Q: The target is the ATP-dependent Clp protease adapter protein ClpS from Rhizobiaceae: MANDTTLKPTTKPKLERPKLYKVMLLNDDYTPREFVIMVLKAVFRMSEEAGYRVMMTAHKMGTSVVMVAAKDIAETKAQEAVDLAKAADFPLMFITEPEE

The starting antibody Fv is: VH: QVQLQESGPGLVKPSETLSLTCTVSGYSVSNYPLWNWIRQPFGKGLEWMGYILIEEFKAFNPSLKNRVTISRDTSKNQFSLKLSSVTAADTAVYYCARAKSPSSLDYWGQGTTVTVSS VL: DIQMTQSPSSLSASVGDRVTITCRASQDIRNRLNWYQQKPGKAPKLLIYYASNLQSGVPSRFSGSGSGTDYTFTISSLQPEDIATYFCQQAYGYLFTFGGGTKLEIK

Predicted starting complex, target first:
Amino acid sequence: MANDTTLKPTTKPKLERPKLYKVMLLNDDYTPREFVIMVLKAVFRMSEEAGYRVMMTAHKMGTSVVMVAAKDIAETKAQEAVDLAKAADFPLMFITEPEE
Amino acid sequence: QVQLQESGPGLVKPSETLSLTCTVSGYSVSNYPLWNWIRQPFGKGLEWMGYILIEEFKAFNPSLKNRVTISRDTSKNQFSLKLSSVTAADTAVYYCARAKSPSSLDYWGQGTTVTVSS
Amino acid sequence: DIQMTQSPSSLSASVGDRVTITCRASQDIRNRLNWYQQKPGKAPKLLIYYASNLQSGVPSRFSGSGSGTDYTFTISSLQPEDIATYFCQQAYGYLFTFGGGTKLEIK
């Protein structure tokens, strides 16, 4: 609907960028390194070298950031990875957190 | 009910490639269980050959020296085995099987005999 | 690679006997150990998964136990229909290995 902008100030709706979310890899002591790297390459499109660094960071720090994306993308990719791990009977886990 | 059925040639010449197909009914191969091939030489034990989860993740018995390829055709609800450069030592009954969580082989085909003969 | 040593390779027992078969893994496999029965001319059949869980439809005379590297399969009272070869299979990690099998005969 047209605004009555000639008679009073108008407030435009704020146009905000979508909030970004981190996908986090959690460390576990069972899932083989080969499987972890495969998931990082296949689901998150990492190089083998980058996947190795992410995996080692999760090993050392408990978690590692895998990607940053809009909420829907982050949640979809995290769920893809978790579902693949479940199918192979691994406890490998990815979660999402807001980036702030 | 889930059923698996092996098919393919029963006789293969040495040095050629053995090709088998497993047809799955009552369950979708795309539902991410592990789709396995196992073989058994006559009068001997079971030897796990490999599985496919997805095209990007397959696992193979290291003793088969990269001769094994496993693939799936989700449109036909099938998965397949290729074993290259066969010899008489590859004569066996070949089984396809599904592994469910926790990684146990709960459904097996009835087996198909493949003879490698010159 | 995880190697599985199954013993004995063959066993003869009478109906009603307790039968025990063992598998030893070359490393800790965290109970990821399954047992299969194969009757002559047939495909193997899953009996026990995750070391001790009985598969649906399997008689209660079959059981499994163990942990770490040492696992045991038991038939509490052998029946004539239990003539078969029994196999263990490890499922630790992403590679599978079968034990060598135990051929069980009656008498």

A: All structures and effects on binding here are computed estimates, and none has been tested experimentally.

Q: With each chain numbered sequentially, H: marking heavy, L: light and no prefix the target, what does H:p.Phe57Leu in CDR-H2 do?

A: This mutant is a better predicted binder. H:Phe57 rests against the target's helical Phe35 and Met38. H:Leu57 keeps both and also reaches Val39, Ala42 and Leu84, suggesting that a branched aliphatic side chain fits this hydrophobic patch better than a flat ring. The light chain shifts too: L:Arg32 trades its hydrogen bond to Tyr30 for a salt bridge and backbone hydrogen bond with Asp89, and settles against Phe90. The mutant becomes the parent sequence, on which further mutations are made.

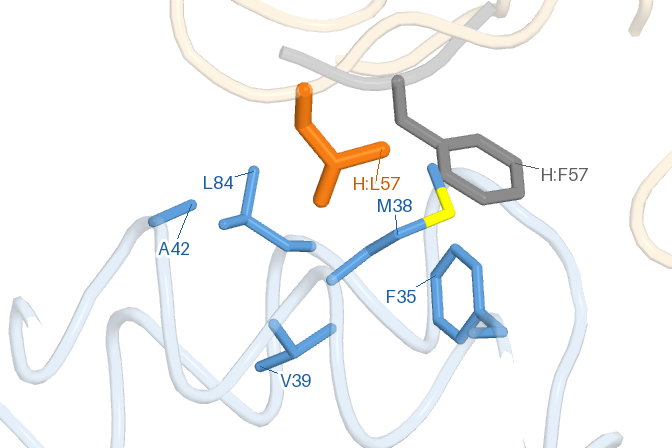
H:p.Phe57Leu beside target Phe35, Met38, Val39, Ala42 and Leu84, with the old side chain gray, the new one orange and target residues blue. Dashes in these pictures mark polar contacts in a single prediction; the text goes by what most predictions agree on, which may be fewer bonds.

Q: What about H:p.Tyr32Lys/H:p.Ser104Thr, in CDR-H1 and CDR-H3?

A: The pair is expected to help, and both mutations carry forward. H:Tyr32 lies against Asp83 and Ala87, whereas H:Lys32 only grazes Ala87. Position H:104 makes no lasting contact either way, and H:Leu57 slips off Val39. A positive charge near Asp83 could be favorable, but no salt bridge appears, so the contacts leave the gain unexplained.

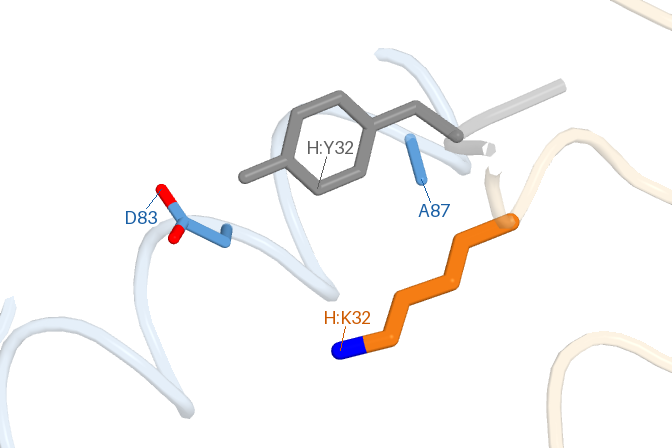
H:p.Tyr32Lys with target Asp83 and Ala87.

Q: How does H:p.Pro102Arg in CDR-H3 fare?

A: It is predicted to destabilize the complex, so the parent sequence stays. H:Pro102 only brushes Asp89, in a target loop. The arginine hydrogen-bonds to that residue through its backbone but forms no salt bridge. Meanwhile L:Arg32 stops leaning on Asp89 and Phe90, and L:Tyr92 loses its hydrogen bond to the Tyr30 backbone. Removing proline may loosen the loop, or a second arginine may crowd the site.

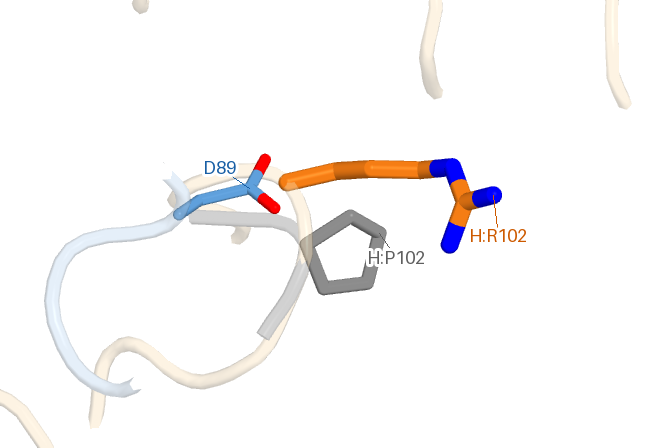
H:p.Pro102Arg with target Asp89.

Q: And H:p.Ser101Gly/H:p.Pro102Arg together?

A: This is also a poorer predicted binder than the parent sequence, and is dropped. Glycine has no hydroxyl, and the hydrogen bond from H:Ser101 to Asp89 disappears. H:Arg102 lies against Asp89 and bonds to it through its own backbone, while L:Tyr94 gains Pro32 and Phe90. However, L:Arg32 loses its hydrogen bond to the Asp89 backbone and its close fit against Asp89 and Phe90. The arginine alone already fares worse, so the glycine's share is unclear.

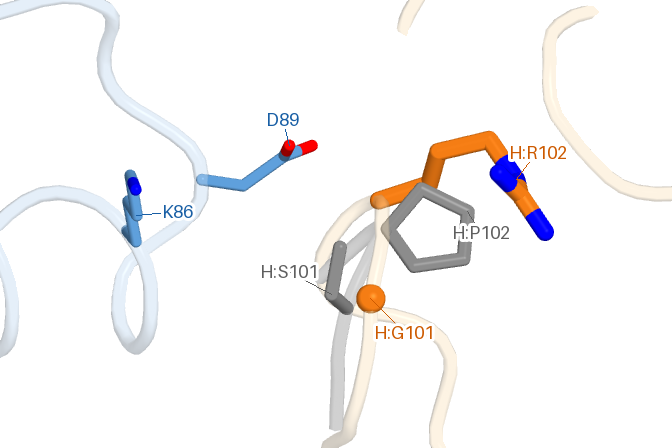
H:p.Ser101Gly/H:p.Pro102Arg with target Lys86 and Asp89.

Q: What happens with H:p.Leu34Ile in CDR-H1?

A: It is expected to hurt badly and is not kept. H:Leu34 makes only glancing contact with Ala87, yet the mutant cannot be placed reliably on the target. So light a contact does not explain this. Isoleucine branches closer to the backbone and may disturb the packing that supports the binding loops.

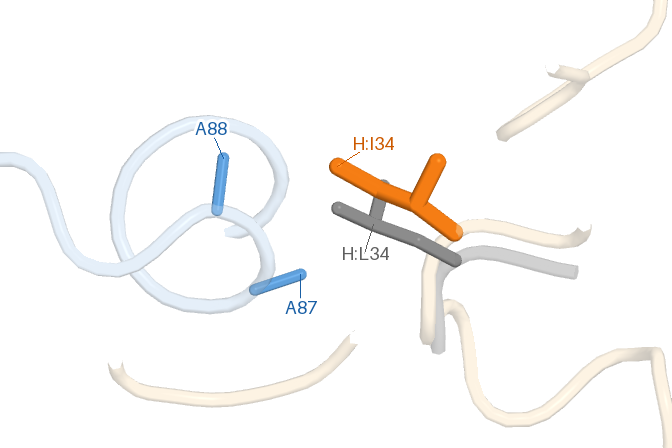
H:p.Leu34Ile with target Ala87 and Ala88.

Q: What is predicted for H:p.Glu56Thr/L:p.Tyr94Ser, in CDR-H2 and CDR-L3?

A: A much poorer binder, so the parent sequence stands. There, H:Glu56 rests on Ala42, and L:Tyr94 covers Glu34, Phe35 and Met38 along the same target helix. The mutant has no dependable binding arrangement. Both replacements are shorter, and serine could hardly cover what the ring does, but neither mutation can be blamed separately.

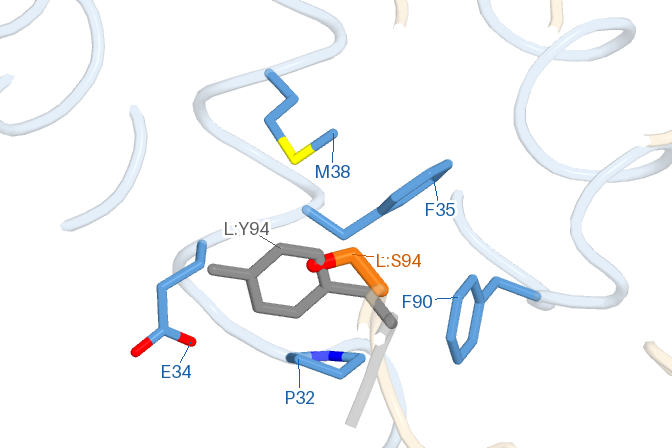
L:p.Tyr94Ser laid onto the parent sequence's pose, with target Pro32, Glu34, Phe35, Met38 and Phe90.

Q: How about H:p.Leu57Phe/L:p.Gly93Ser, in the same two loops?

A: The pair is predicted to destabilize the complex greatly, and is discarded. It replaces the leucine lying on Phe35, Met38 and Ala42, and adds a side chain where L:Gly93 skims Pro32. No trustworthy complex emerges. The starting design binds in the model with H:Phe57, which casts suspicion on the serine, although this mutant does not isolate it.

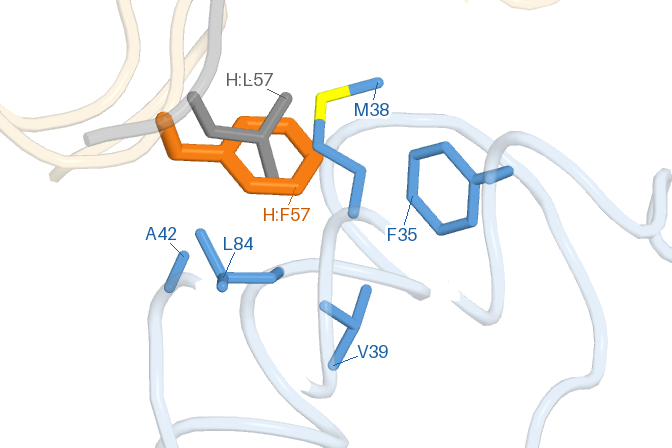
H:p.Leu57Phe with target Phe35, Met38, Val39, Ala42 and Leu84.

Q: What does L:p.Tyr92Trp/L:p.Tyr94Phe do in CDR-L3?

A: Predicted binding is far poorer, and neither mutation is kept. L:Tyr92 hydrogen-bonds to the Tyr30 backbone and nestles against Tyr30 and Pro32, while L:Tyr94 lies across Glu34, Phe35 and Met38. The mutant's position on the target is uncertain. Both residues stay aromatic, so the extra bulk of tryptophan or the loss of a hydroxyl may be responsible.

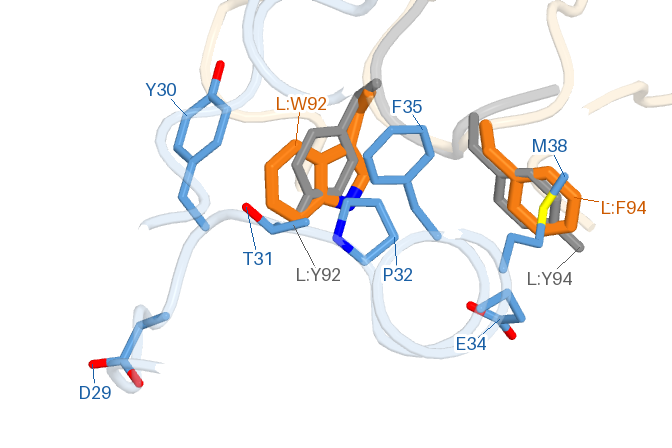
L:p.Tyr92Trp/L:p.Tyr94Phe with target Asp29, Tyr30, Thr31, Pro32, Glu34, Phe35 and Met38.

Q: And H:p.Pro102Lys/L:p.Tyr50Val, in CDR-H3 and CDR-L2?

A: Predicted binding is essentially unchanged, and the parent sequence is retained. H:Lys102, like proline, only brushes Asp89, and L:Val50 gives up the tyrosine's faint contact with Tyr30. L:Tyr94 gains Phe90, while L:Arg32 loses its backbone hydrogen bond to Asp89 and its fit against Asp89 and Phe90. Those same L:Arg32 losses occur with H:p.Ser101Gly/H:p.Pro102Arg, so they probably do not decide the outcome alone, and proline appears replaceable in this pairing.

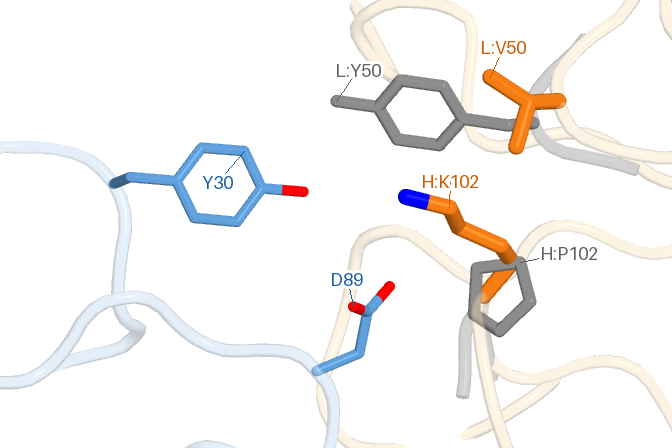
H:p.Pro102Lys/L:p.Tyr50Val with target Tyr30 and Asp89.

Q: What follows from H:p.Lys32Tyr/H:p.Ser101Gly?

A: These mutations are expected to hurt considerably and are left behind. The restored tyrosine leans on Leu84, where lysine only grazes Ala87. However, H:Gly101 forfeits the hydrogen bond to Asp89, and L:Arg32 leaves Phe90. The result is consistent with a preference for both the lysine and the serine, without separating their effects.

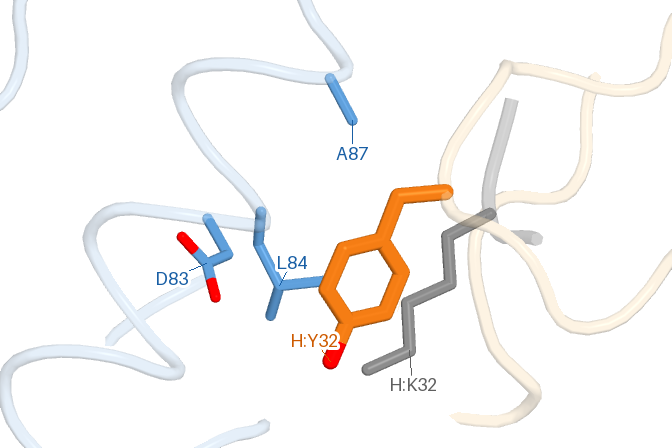
H:p.Lys32Tyr with target Asp83, Leu84 and Ala87.

Q: How does H:p.Pro33His/H:p.Ala99Leu fare, in CDR-H1 and CDR-H3?

A: It is predicted to stabilize the complex and becomes the parent sequence. Neither original residue has a persistent target contact, and both replacements just reach Ala87. More changes around them: H:Lys32 settles on Leu84, H:Leu34 meets Ala88 and H:Leu57 regains Val39. The pair may seat the heavy chain more snugly on the target's helices. That apparently outweighs L:Arg32 easing away from Asp89 and Phe90, and L:Tyr92 losing its hydrogen bond to Tyr30.

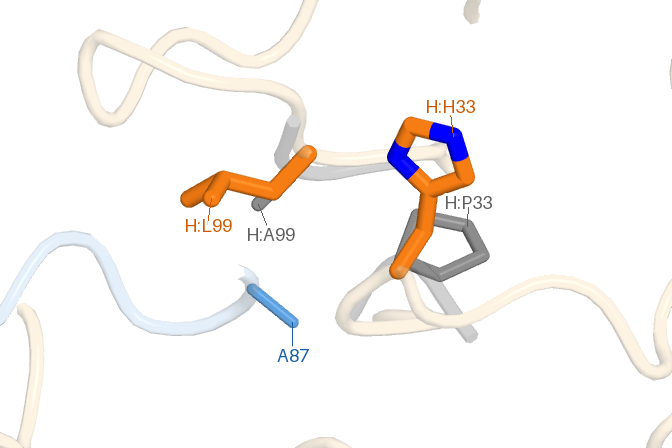
H:p.Pro33His/H:p.Ala99Leu with target Ala87.

Q: What about H:p.Tyr51His/H:p.Ile54Phe in CDR-H2?

A: This mutant is a far poorer predicted binder and is set aside. H:Tyr51 lies at the edge of Phe35, and H:Ile54 sits against Leu84. With both replaced, no reliable pose is found. A rigid ring may not fit where isoleucine meets the helix, or the smaller, more polar histidine may support the loop less well.

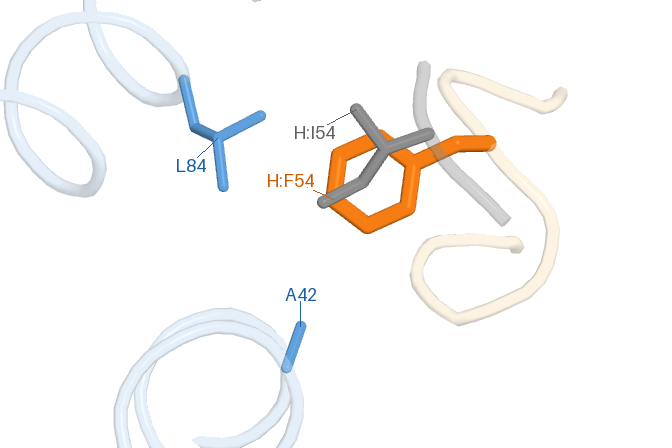
H:p.Ile54Phe with target Ala42 and Leu84.

Q: What does L:p.Gly93Phe do in CDR-L3?

A: It is expected to hurt a great deal, so glycine stays. L:Gly93 only skims Phe90. The new ring finds Arg33, but H:Lys32 and H:Ile54 both lose Leu84, and L:Tyr94 loses Met38. Losses on both chains suggest that the antibody shifts to accommodate the ring, giving up hydrophobic contacts elsewhere.

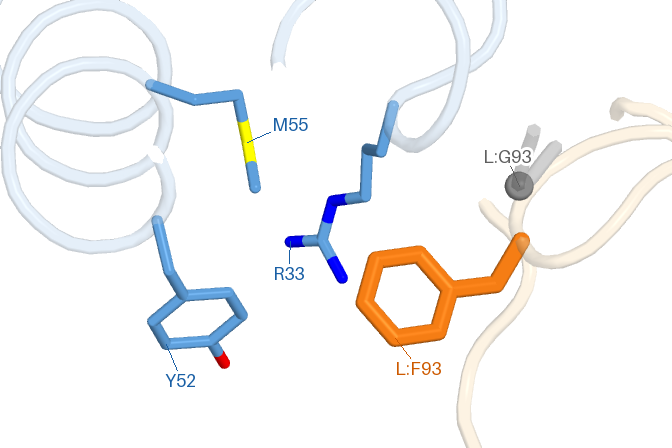
L:p.Gly93Phe with target Arg33, Tyr52 and Met55, the parent sequence laid onto the mutant's pose.

Q: And H:p.Pro102Asp/L:p.Arg30Tyr, in CDR-H3 and CDR-L1?

A: The complex is predicted to be strongly destabilized, and the parent sequence remains. There, H:Pro102 brushes Asp89 and L:Arg30 rests on Tyr30. The mutant yields no credible placement. It adds a negative charge near Asp89 and removes a positive one near Asp29, so poorer charge matching is plausible, though either mutation could dominate.

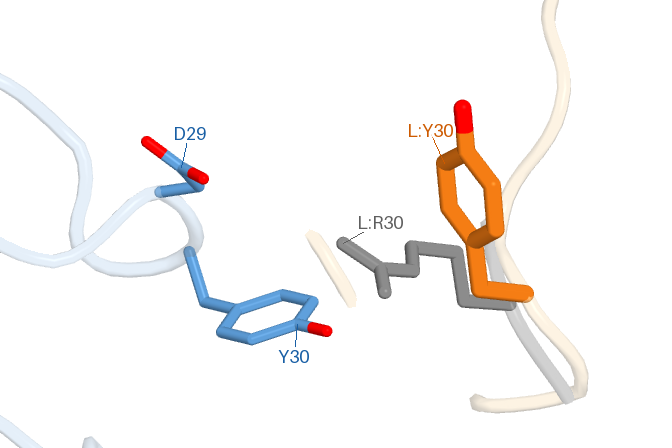
L:p.Arg30Tyr laid onto the parent sequence's pose, with target Asp29 and Tyr30.

Q: How does L:p.Gly93Asn fare?

A: It is a much poorer predicted binder and is not adopted. Glycine's slight contact with Phe90 gives way to a complex too uncertain to interpret. Since a modest polar side chain and a large hydrophobic one both fare badly, this position may lack room or need a backbone shape that glycine adopts most easily.

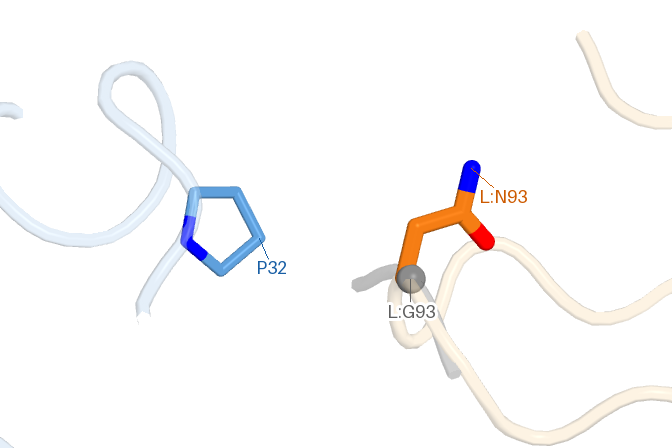
L:p.Gly93Asn laid onto the parent sequence's pose, with target Pro32.

Q: Which design is best overall?

A: The one carrying H:p.Tyr32Lys/H:p.Pro33His/H:p.Phe57Leu/H:p.Ala99Leu/H:p.Ser104Thr, with the light chain unchanged. It is a far better predicted binder than the start, and its interface is modeled with confidence.

Its sequence is: VH: QVQLQESGPGLVKPSETLSLTCTVSGYSVSNKHLWNWIRQPFGKGLEWMGYILIEELKAFNPSLKNRVTISRDTSKNQFSLKLSSVTAADTAVYYCARLKSPSTLDYWGQGTTVTVSS VL: DIQMTQSPSSLSASVGDRVTITCRASQDIRNRLNWYQQKPGKAPKLLIYYASNLQSGVPSRFSGSGSGTDYTFTISSLQPEDIATYFCQQAYGYLFTFGGGTKLEIK

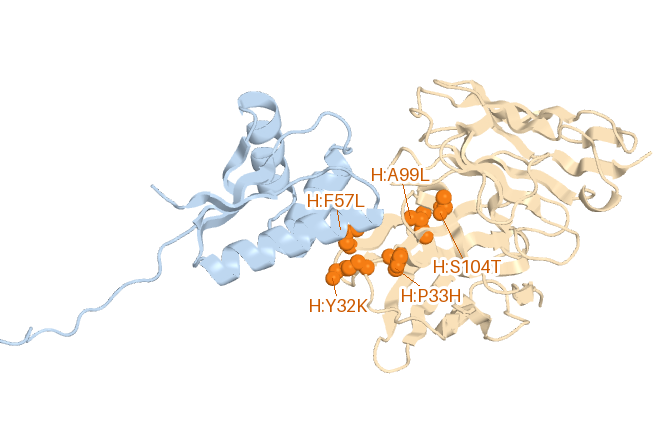
The whole final complex, with the target pale blue, the binder pale orange and side chains that differ from the start as orange spheres.

Q: What does this target want from a binder?

A: The predictions favor close hydrophobic packing on its helices. Leucine at H:57, the one gain traced to a single mutation, spans Phe35, Met38, Val39, Ala42 and Leu84. The aliphatic H:Leu53, H:Ile54 and H:Leu34 cover Leu84, Ala87 and Ala88 between them, with H:Lys32 on Leu84 and H:Glu56 on Ala42. L:Tyr94 spreads its ring over Pro32, Glu34, Phe35, Met38 and Phe90. H:His33 with H:Leu99, and H:Lys32 with H:Thr104, are supported as pairs.

In the target's loops, the models favor hydrogen-bond donors and a positive charge around Asp89, supplied by H:Ser101, H:Ser103, L:Tyr50 and L:Arg32, while L:Arg30 lies against Tyr30.

They argue against replacing L:Gly93, against isoleucine at H:34 and against arginine at H:102, despite the nearby acid. Losing the H:Ser101 hydroxyl, changing L:Tyr94, putting a ring at H:54 or adding negative charge near Asp89 also looks unfavorable, although each of these appears only alongside another mutation.